# Shaping a nanobody against a CDGSH iron-binding protein

The target was a bacterial iron-binding zinc finger CDGSH type domain-containing protein: MVVFTRYTPYLAVDVSDCRDAEGRPMAMQPVTALCRCGQSAAKPYCDGTHNRTGFTGEKGRPRLRDRVRDIVGREITIHDNRGLCAHDESCVRGLPAVFRNGRTPWIDPDGASPEQIMATIDKCPSGALAYTFRGKRGPEPDRPPAIRITRNGPYRLEGGIRLVDDQGSKPQSGEHCTLCRCGRARNKPFCDGSHDEAPFES

The starting binder was a nanobody (VHH): EVQLQASGGGLVQPGGSLRLSCAASGIILSDYLVSWYRQAPGKQREVVATILPEGLLVYQDSVEGRFTISRDMAKNTVYLQMNSLKPEDTAVYFCNALDLRYSYRHYWGQGTQVTVSS

The two are predicted to dock like this:
Amino acid sequence: MVVFTRYTPYLAVDVSDCRDAEGRPMAMQPVTALCRCGQSAAKPYCDGTHNRTGFTGEKGRPRLRDRVRDIVGREITIHDNRGLCAHDESCVRGLPAVFRNGRTPWIDPDGASPEQIMATIDKCPSGALAYTFRGKRGPEPDRPPAIRITRNGPYRLEGGIRLVDDQGSKPQSGEHCTLCRCGRARNKPFCDGSHDEAPFES
Amino acid sequence: EVQLQASGGGLVQPGGSLRLSCAASGIILSDYLVSWYRQAPGKQREVVATILPEGLLVYQDSVEGRFTISRDMAKNTVYLQMNSLKPEDTAVYFCNALDLRYSYRHYWGQGTQVTVSS
């Protein structure tokens, strides 16, 4: 599980599979403190900098609403939560006929086959996108618990790692989410793409 | 100098109860992340219960509902109430304080033996 309050780093509890941005195994203890302020000199590990700089994990006012919107197509319904989007861009690059950057509405649920849409959404690391097809919610992957670090980006959690915090944070997916590592997200703990505004690690 | 001392272990029958205490000097435990760890013979040390400075409580799945972590700020002491004890709970129990503010240093106490057998 990953445990935190407004005043603490992320505490990885009993998560042994954590890999850095190069895919290398990290040293993990039964309780491991991971940087969330973006300023640790020992990244990805916390070194106490968050306390010295006055970091707090409180939610700001999200740039985009943390609420699911259902986009009903002829064959498939897409569930879109813009407040959870980590700006991975796999959807706009992978299927631009459906995920139409810069257009209104930005999703056309009829812009490709249901199979193409489902395959593209399954690549979403944050769980900002989900779908319902033939009356059934798309299945979650069956993966072991793991944390994957992205270079100048979020922690990618997979394998059903439970979040335990003091603010009742709830991801759309129970299997995967993306957590802010740069310290600048407005919908903490969830990544909102703020890491793209400036690199936070060398 | 920081010192932690775990106490309250002993021999108990299955289904019995024990209360462990972790008393500290040199630090104020309520400012720290305090965890109870256990180590059975031939096994790796594992975390069983944690209390954060803000009071958030976290338990290993195998002890949730049976164990309760708590603290007494006036006595600078953290407790582990262990109920419905099972033979698999037999281990040396340690308390640990983690500094989340400055050093990220772990402070370990000497352990206390808990043995559950008929």

The site centred on target strands bearing Val3, Leu11, Val31 and Val164, flanked by loops. The binder's CDR2 lay across target Val3, Thr5 and Val164, CDR1 met Leu11, and the framework covered Pro30 and Val31. CDR3 reached the target's Cys46 to Asn51 stretch.

All structures and binding effects here were predicted by computer, and none was measured in a laboratory. Each step made substitutions in the running best. Numbering is sequential along each chain and follows no antibody scheme.

## CDR2, CDR3 and the patch around target Leu11

Step 1, L56W/H106W, brought a large predicted loss. In CDR2, Leu56 had rested against target Thr5, Val164 and Asp165, while CDR3's His106 had only grazed target Val31. With two tryptophans, the binder could not be placed reliably. Excess bulk is a plausible cause, though neither substitution can be singled out.

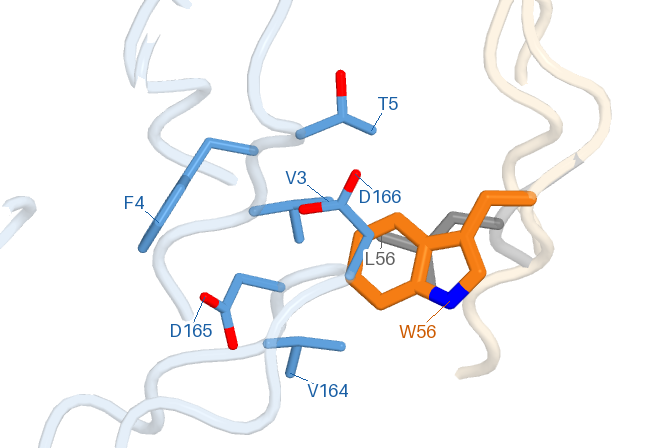
L56W beside target Thr5, Val164 and Asp165, with the old side chain in gray, the new one in orange and target residues in blue. Here and below, any dashes link polar atoms that lie close in one sampled model; only those that persist from model to model count as bonds in the text.

Step 2 tried L33I/Y104L, and the modelled interaction got stronger, so both were kept. CDR1's Ile33 met target Leu11 as leucine had. In CDR3, Tyr104 had touched target Pro9, Ala33 and Cys46 through Gly48 and hydrogen-bonded to His50, whereas Leu104 leaned only on target Asp47. This shrinking footprint does not explain the gain.

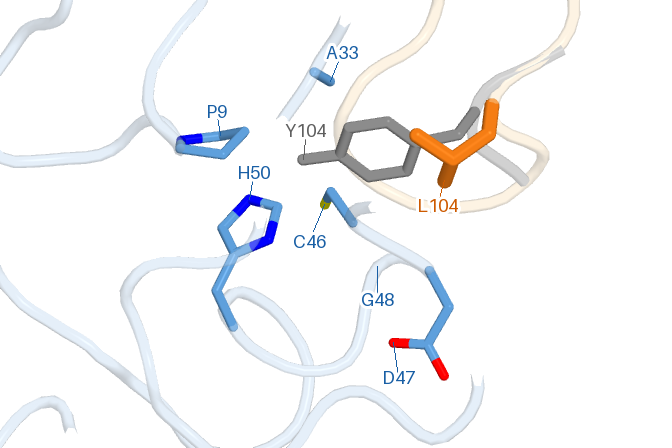
Y104L with target Pro9, Cys46, Asp47 and His50.

With L52F/L104A in step 3, the modelled interaction weakened. CDR2's Leu52 had contacted target Val3 and Leu11, and phenylalanine added Phe4, Thr5 and Thr8. Ala104 gave up target Asp47 and just brushed Cys46, while binder Leu56 lost target Val164. The ring may have disturbed CDR2's seating, or alanine may have been too short.

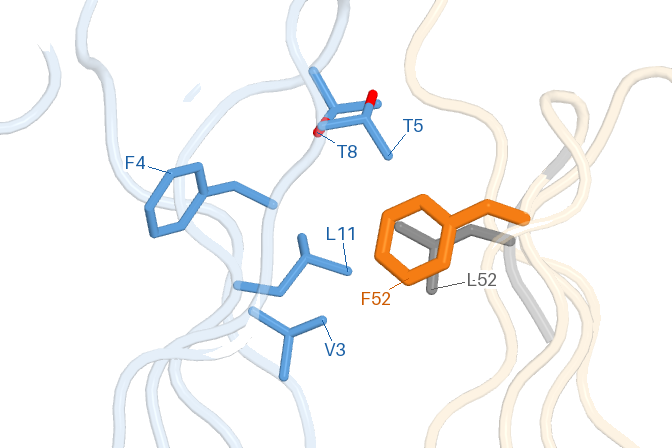
L52F among target Val3, Phe4, Thr5, Thr8 and Leu11.

Step 4 put L52Y/L104N at the same positions, for a large predicted loss. Where the leucines had met target Val3, Leu11 and Asp47, there was now no dependable arrangement to inspect. Both replacements add polar groups, which can be costly to bury without a hydrogen-bond partner.

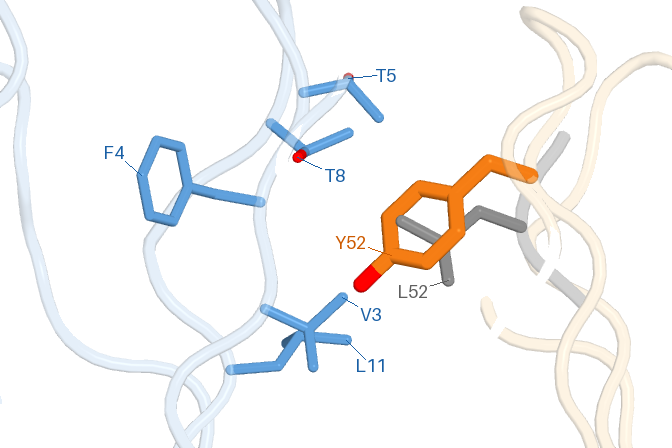
L52Y with target Val3, Thr5 and Leu11.

I33T, alone in step 5, gave a predicted gain and joined the running best. Isoleucine had sat against target Leu11, which the smaller, more polar threonine scarcely reached. The gain belongs to this substitution, although its cause is uncertain. Perhaps less bulk in CDR1 let neighbouring loops settle around that target leucine.

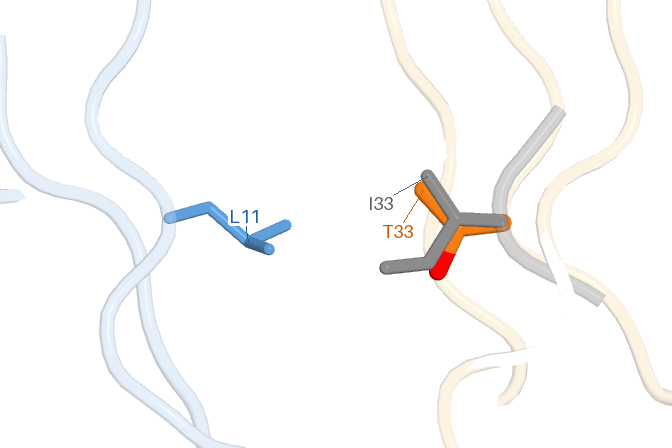
I33T next to target Leu11.

## The target's Thr5 and Asn51 flanks

Step 6 combined E54N/L104Q and weakened the modelled interaction. CDR2's Glu54 had hydrogen-bonded to target Thr5 and lain against Tyr7, but the shorter asparagine kept only a packing contact with Thr5. Leu104, by now touching target Cys46 and Asp47, became a glutamine that bonded to the Cys46 backbone and left Asp47. A salt bridge from binder Glu64 to target Arg162 also disappeared. The new hydrogen bond apparently could not make up the difference.

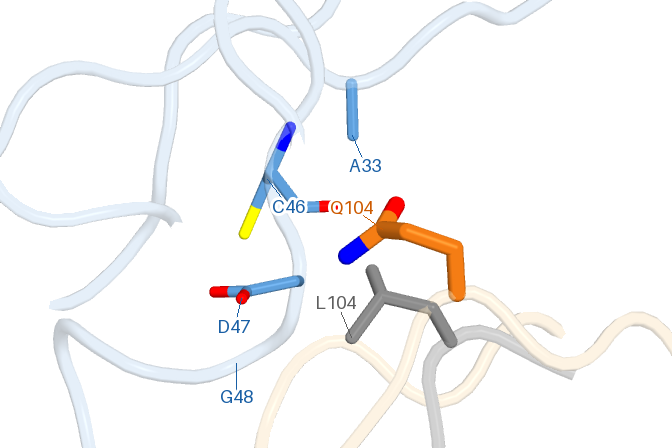
L104Q near target Cys46, Asp47 and Gly48.

A predicted loss followed E54V/Y102H in step 7. Valine still touched target Thr5, but its side chain cannot hydrogen-bond and it no longer reached Tyr7. CDR3's Tyr102 had skimmed target Asp47, Gly48 and Asn51, and histidine formed a hydrogen bond to Asn51. As in step 6, binder Leu56 lost target Thr5, suggesting that changes at position 54 can spread along CDR2.

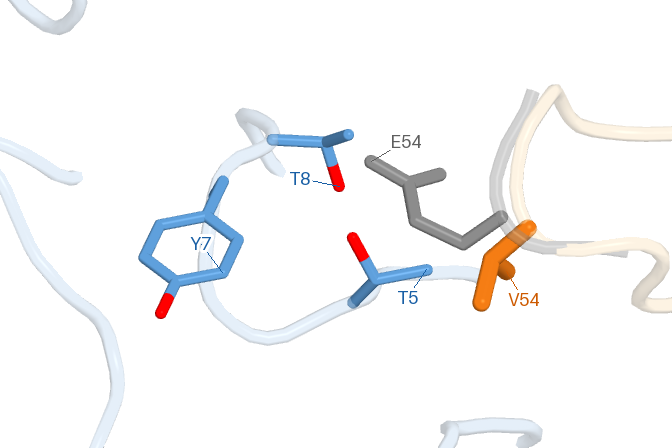
E54V alongside target Thr5, Tyr7 and Thr8.

Step 8 introduced V58A/R101K, which strengthened the modelled interaction and was carried forward. In CDR2, alanine preserved valine's contacts with target Met1 and Val3 using less bulk. In CDR3, Lys101 stayed against target Asn51 without the backbone hydrogen bond seen with arginine. Binder Leu52 traded target Val3 for Leu11, and binder Glu54 lost its hydrogen bond to target Thr5. An easier overall fit is possible, but the contacts offer no clear reason.

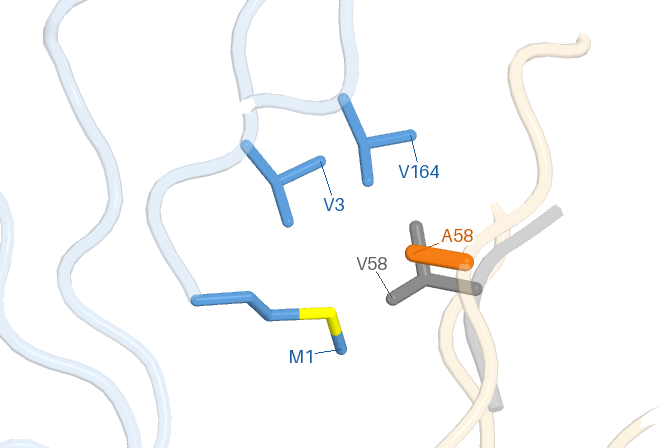
V58A with target Met1, Val3 and Val164.

In step 9, E54D/L104W made the modelled interaction much weaker. Asp54 hydrogen-bonded to target Thr5, but lost Tyr7 and placed its negative charge near target Asp166. Trp104 added target Gly48 to leucine's contacts with Cys46 and Asp47. Charge repulsion may have contributed, as may the difficulty of accommodating a large indole ring.

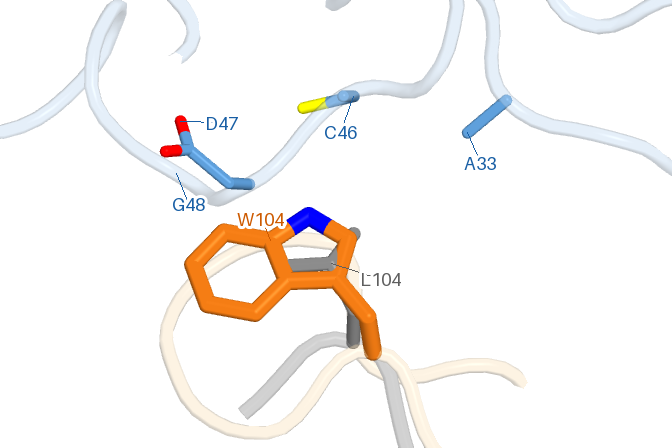
L104W beside target Ala33, Cys46, Asp47 and Gly48.

## CDR3 over target Leu11, Val31 and Asn51

Step 10, L57T/L100V, left the modelled interaction essentially unchanged, and the running best stood. CDR2's position 57 only grazed target Val164 with either side chain. In CDR3, Val100 lost leucine's contacts with target Thr8 and Pro9, but retained Leu11 and the backbone hydrogen bond to His50. New contacts elsewhere, including binder Tyr37 against target Val31, may have compensated. Binder Glu64's salt bridge vanished here too, so losing it need not mean a predicted loss.

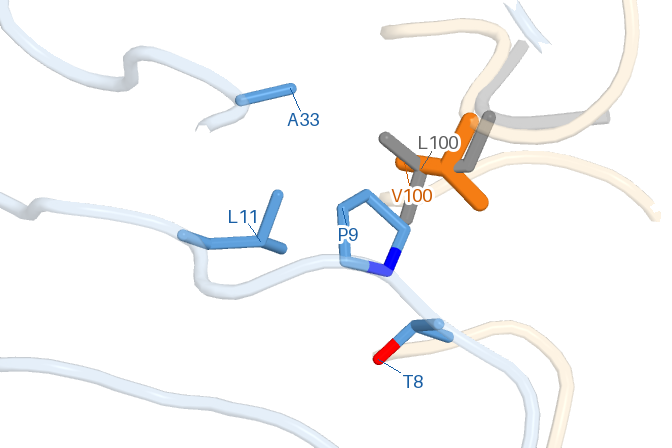
L100V among target Thr8, Pro9, Leu11 and Ala33.

The single substitution L98V in step 11 produced a large predicted loss. Leu98, near the base of CDR3, had lightly touched target Val31, and valine made no consistent contact. Binder Glu64 again parted from target Arg162, but these changes hardly explain so large an effect. Leucine may support the loop's shape in a way that the shorter, beta-branched valine cannot.

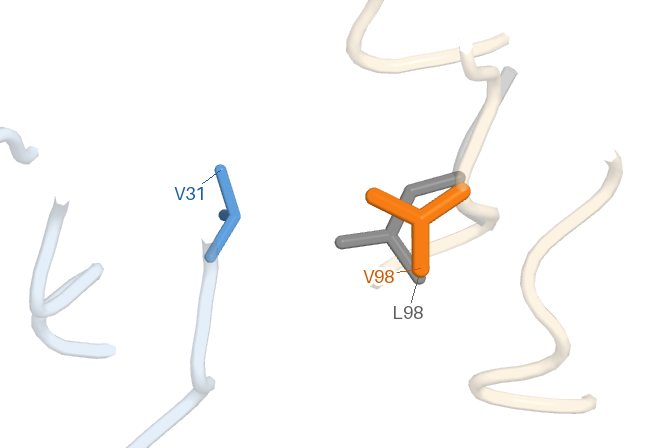
L98V and target Val31.

Step 12 paired K101T/H106W, and the modelled interaction came out weaker. Threonine maintained lysine's contact with target Asn51, while tryptophan settled against target Val31, which histidine had hardly reached. The contacts leave this loss unexplained. Trp106 had also appeared in step 1, but each time it had a partner that could have been responsible.

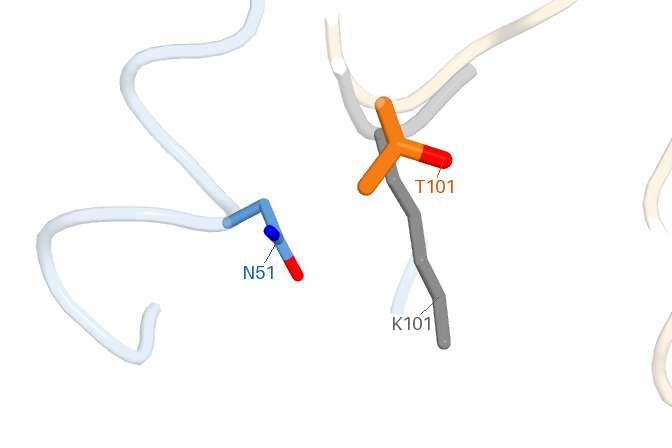
K101T next to target Asn51.

## CDR1 and CDR2 along the target's strands

For S35R/L56N in step 13, the predicted loss was large. CDR1's small Ser35 had been just within reach of target Val31, and binder Leu56 had covered target Thr5, Val164 and Asp165. The variant found no convincing placement. A long, charged arginine may fit poorly beside a nonpolar valine, and asparagine may be a poor stand-in for leucine's hydrophobic surface.

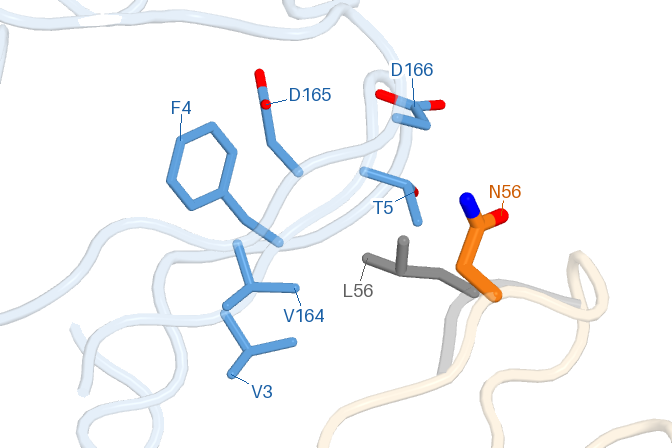
L56N, with the variant laid onto the earlier design's pose, near target Thr5, Val164 and Asp165.

Step 14 tested T33I/Y59K and returned a predicted loss. Ile33 restored fuller contact with target Leu11. CDR2's position 59 kept its backbone hydrogen bond to target Arg162 as lysine, but binder Glu64 lost its salt bridge and binder Leu100 lost its bond to target His50. Because T33I reversed the gain isolated in step 5, it probably contributed, although lysine's share is unknown.

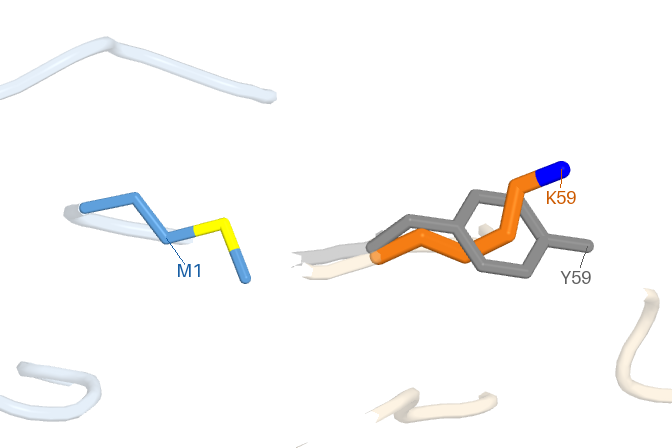
Y59K with target Met1.

In step 15, L52F/E54L weakened the modelled interaction sharply. Phe52 added target Val3 and Thr8 to leucine's contacts with Thr5 and Leu11. Leu54 held on to target Tyr7 but let go of Thr5. As in step 3, a wider footprint at position 52 accompanied a loss, which here could reflect crowding, removal of the glutamate's charge, or both.

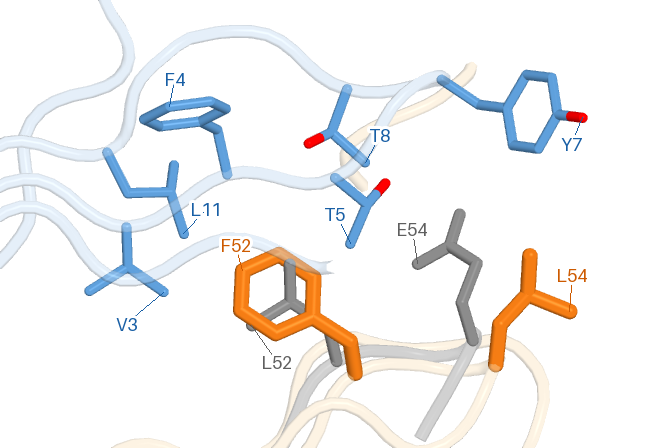
L52F/E54L among target Val3, Thr5, Tyr7, Thr8 and Leu11.

## The whole interface

The overall best was the design from step 8. It carried L33T/V58A/R101K/Y104L relative to the start, with a large predicted gain and a confidently modelled interface.

Its sequence was: EVQLQASGGGLVQPGGSLRLSCAASGIILSDYTVSWYRQAPGKQREVVATILPEGLLAYQDSVEGRFTISRDMAKNTVYLQMNSLKPEDTAVYFCNALDLKYSLRHYWGQGTQVTVSS

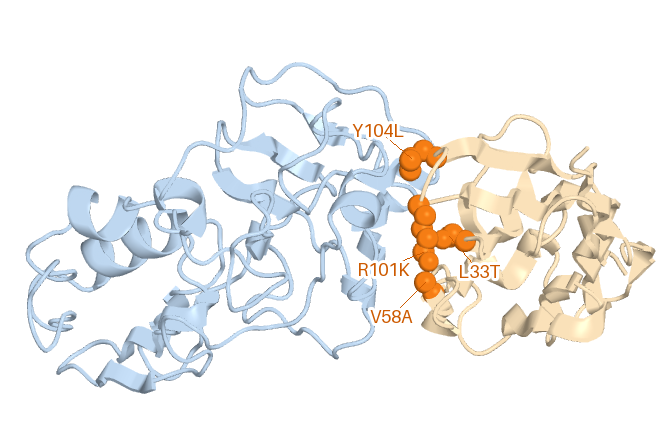
The whole final complex, with the target in pale blue, the binder in pale orange and side chains that differ from the start as orange spheres.

The predictions favored medium-sized aliphatic side chains at the main contacts: binder Leu52 on target Thr5 and Leu11, binder Leu56 on target Thr5, Val164 and Asp165, and binder Leu104 on target Cys46 and Asp47. Binder Leu100 covered target Thr8, Pro9 and Leu11 and made a backbone hydrogen bond to His50, though valine was tolerated there in one pairing.

Around these, framework Tyr37 and Val47 covered target Pro30, while the binder's acidic Asp61 and Glu64 paired with target Arg162. None of those four was varied. Designs with glutamate at binder position 54, reaching both target Thr5 and Tyr7, fared better than every alternative tried, though each alternative came with a second substitution.

The clearest predicted preferences in the binder were threonine over isoleucine at 33 and leucine over valine at 98. A small Ala58 and Lys101 were favored as a pair. More tentatively, the predictions argued against aromatic rings at 52, tryptophan or asparagine at 56, arginine at 35, tryptophan at 106, replacing Leu104, and an Asp54 close to target Asp166. Overall, they favored side chains of moderate size over ones that simply touched more of the target.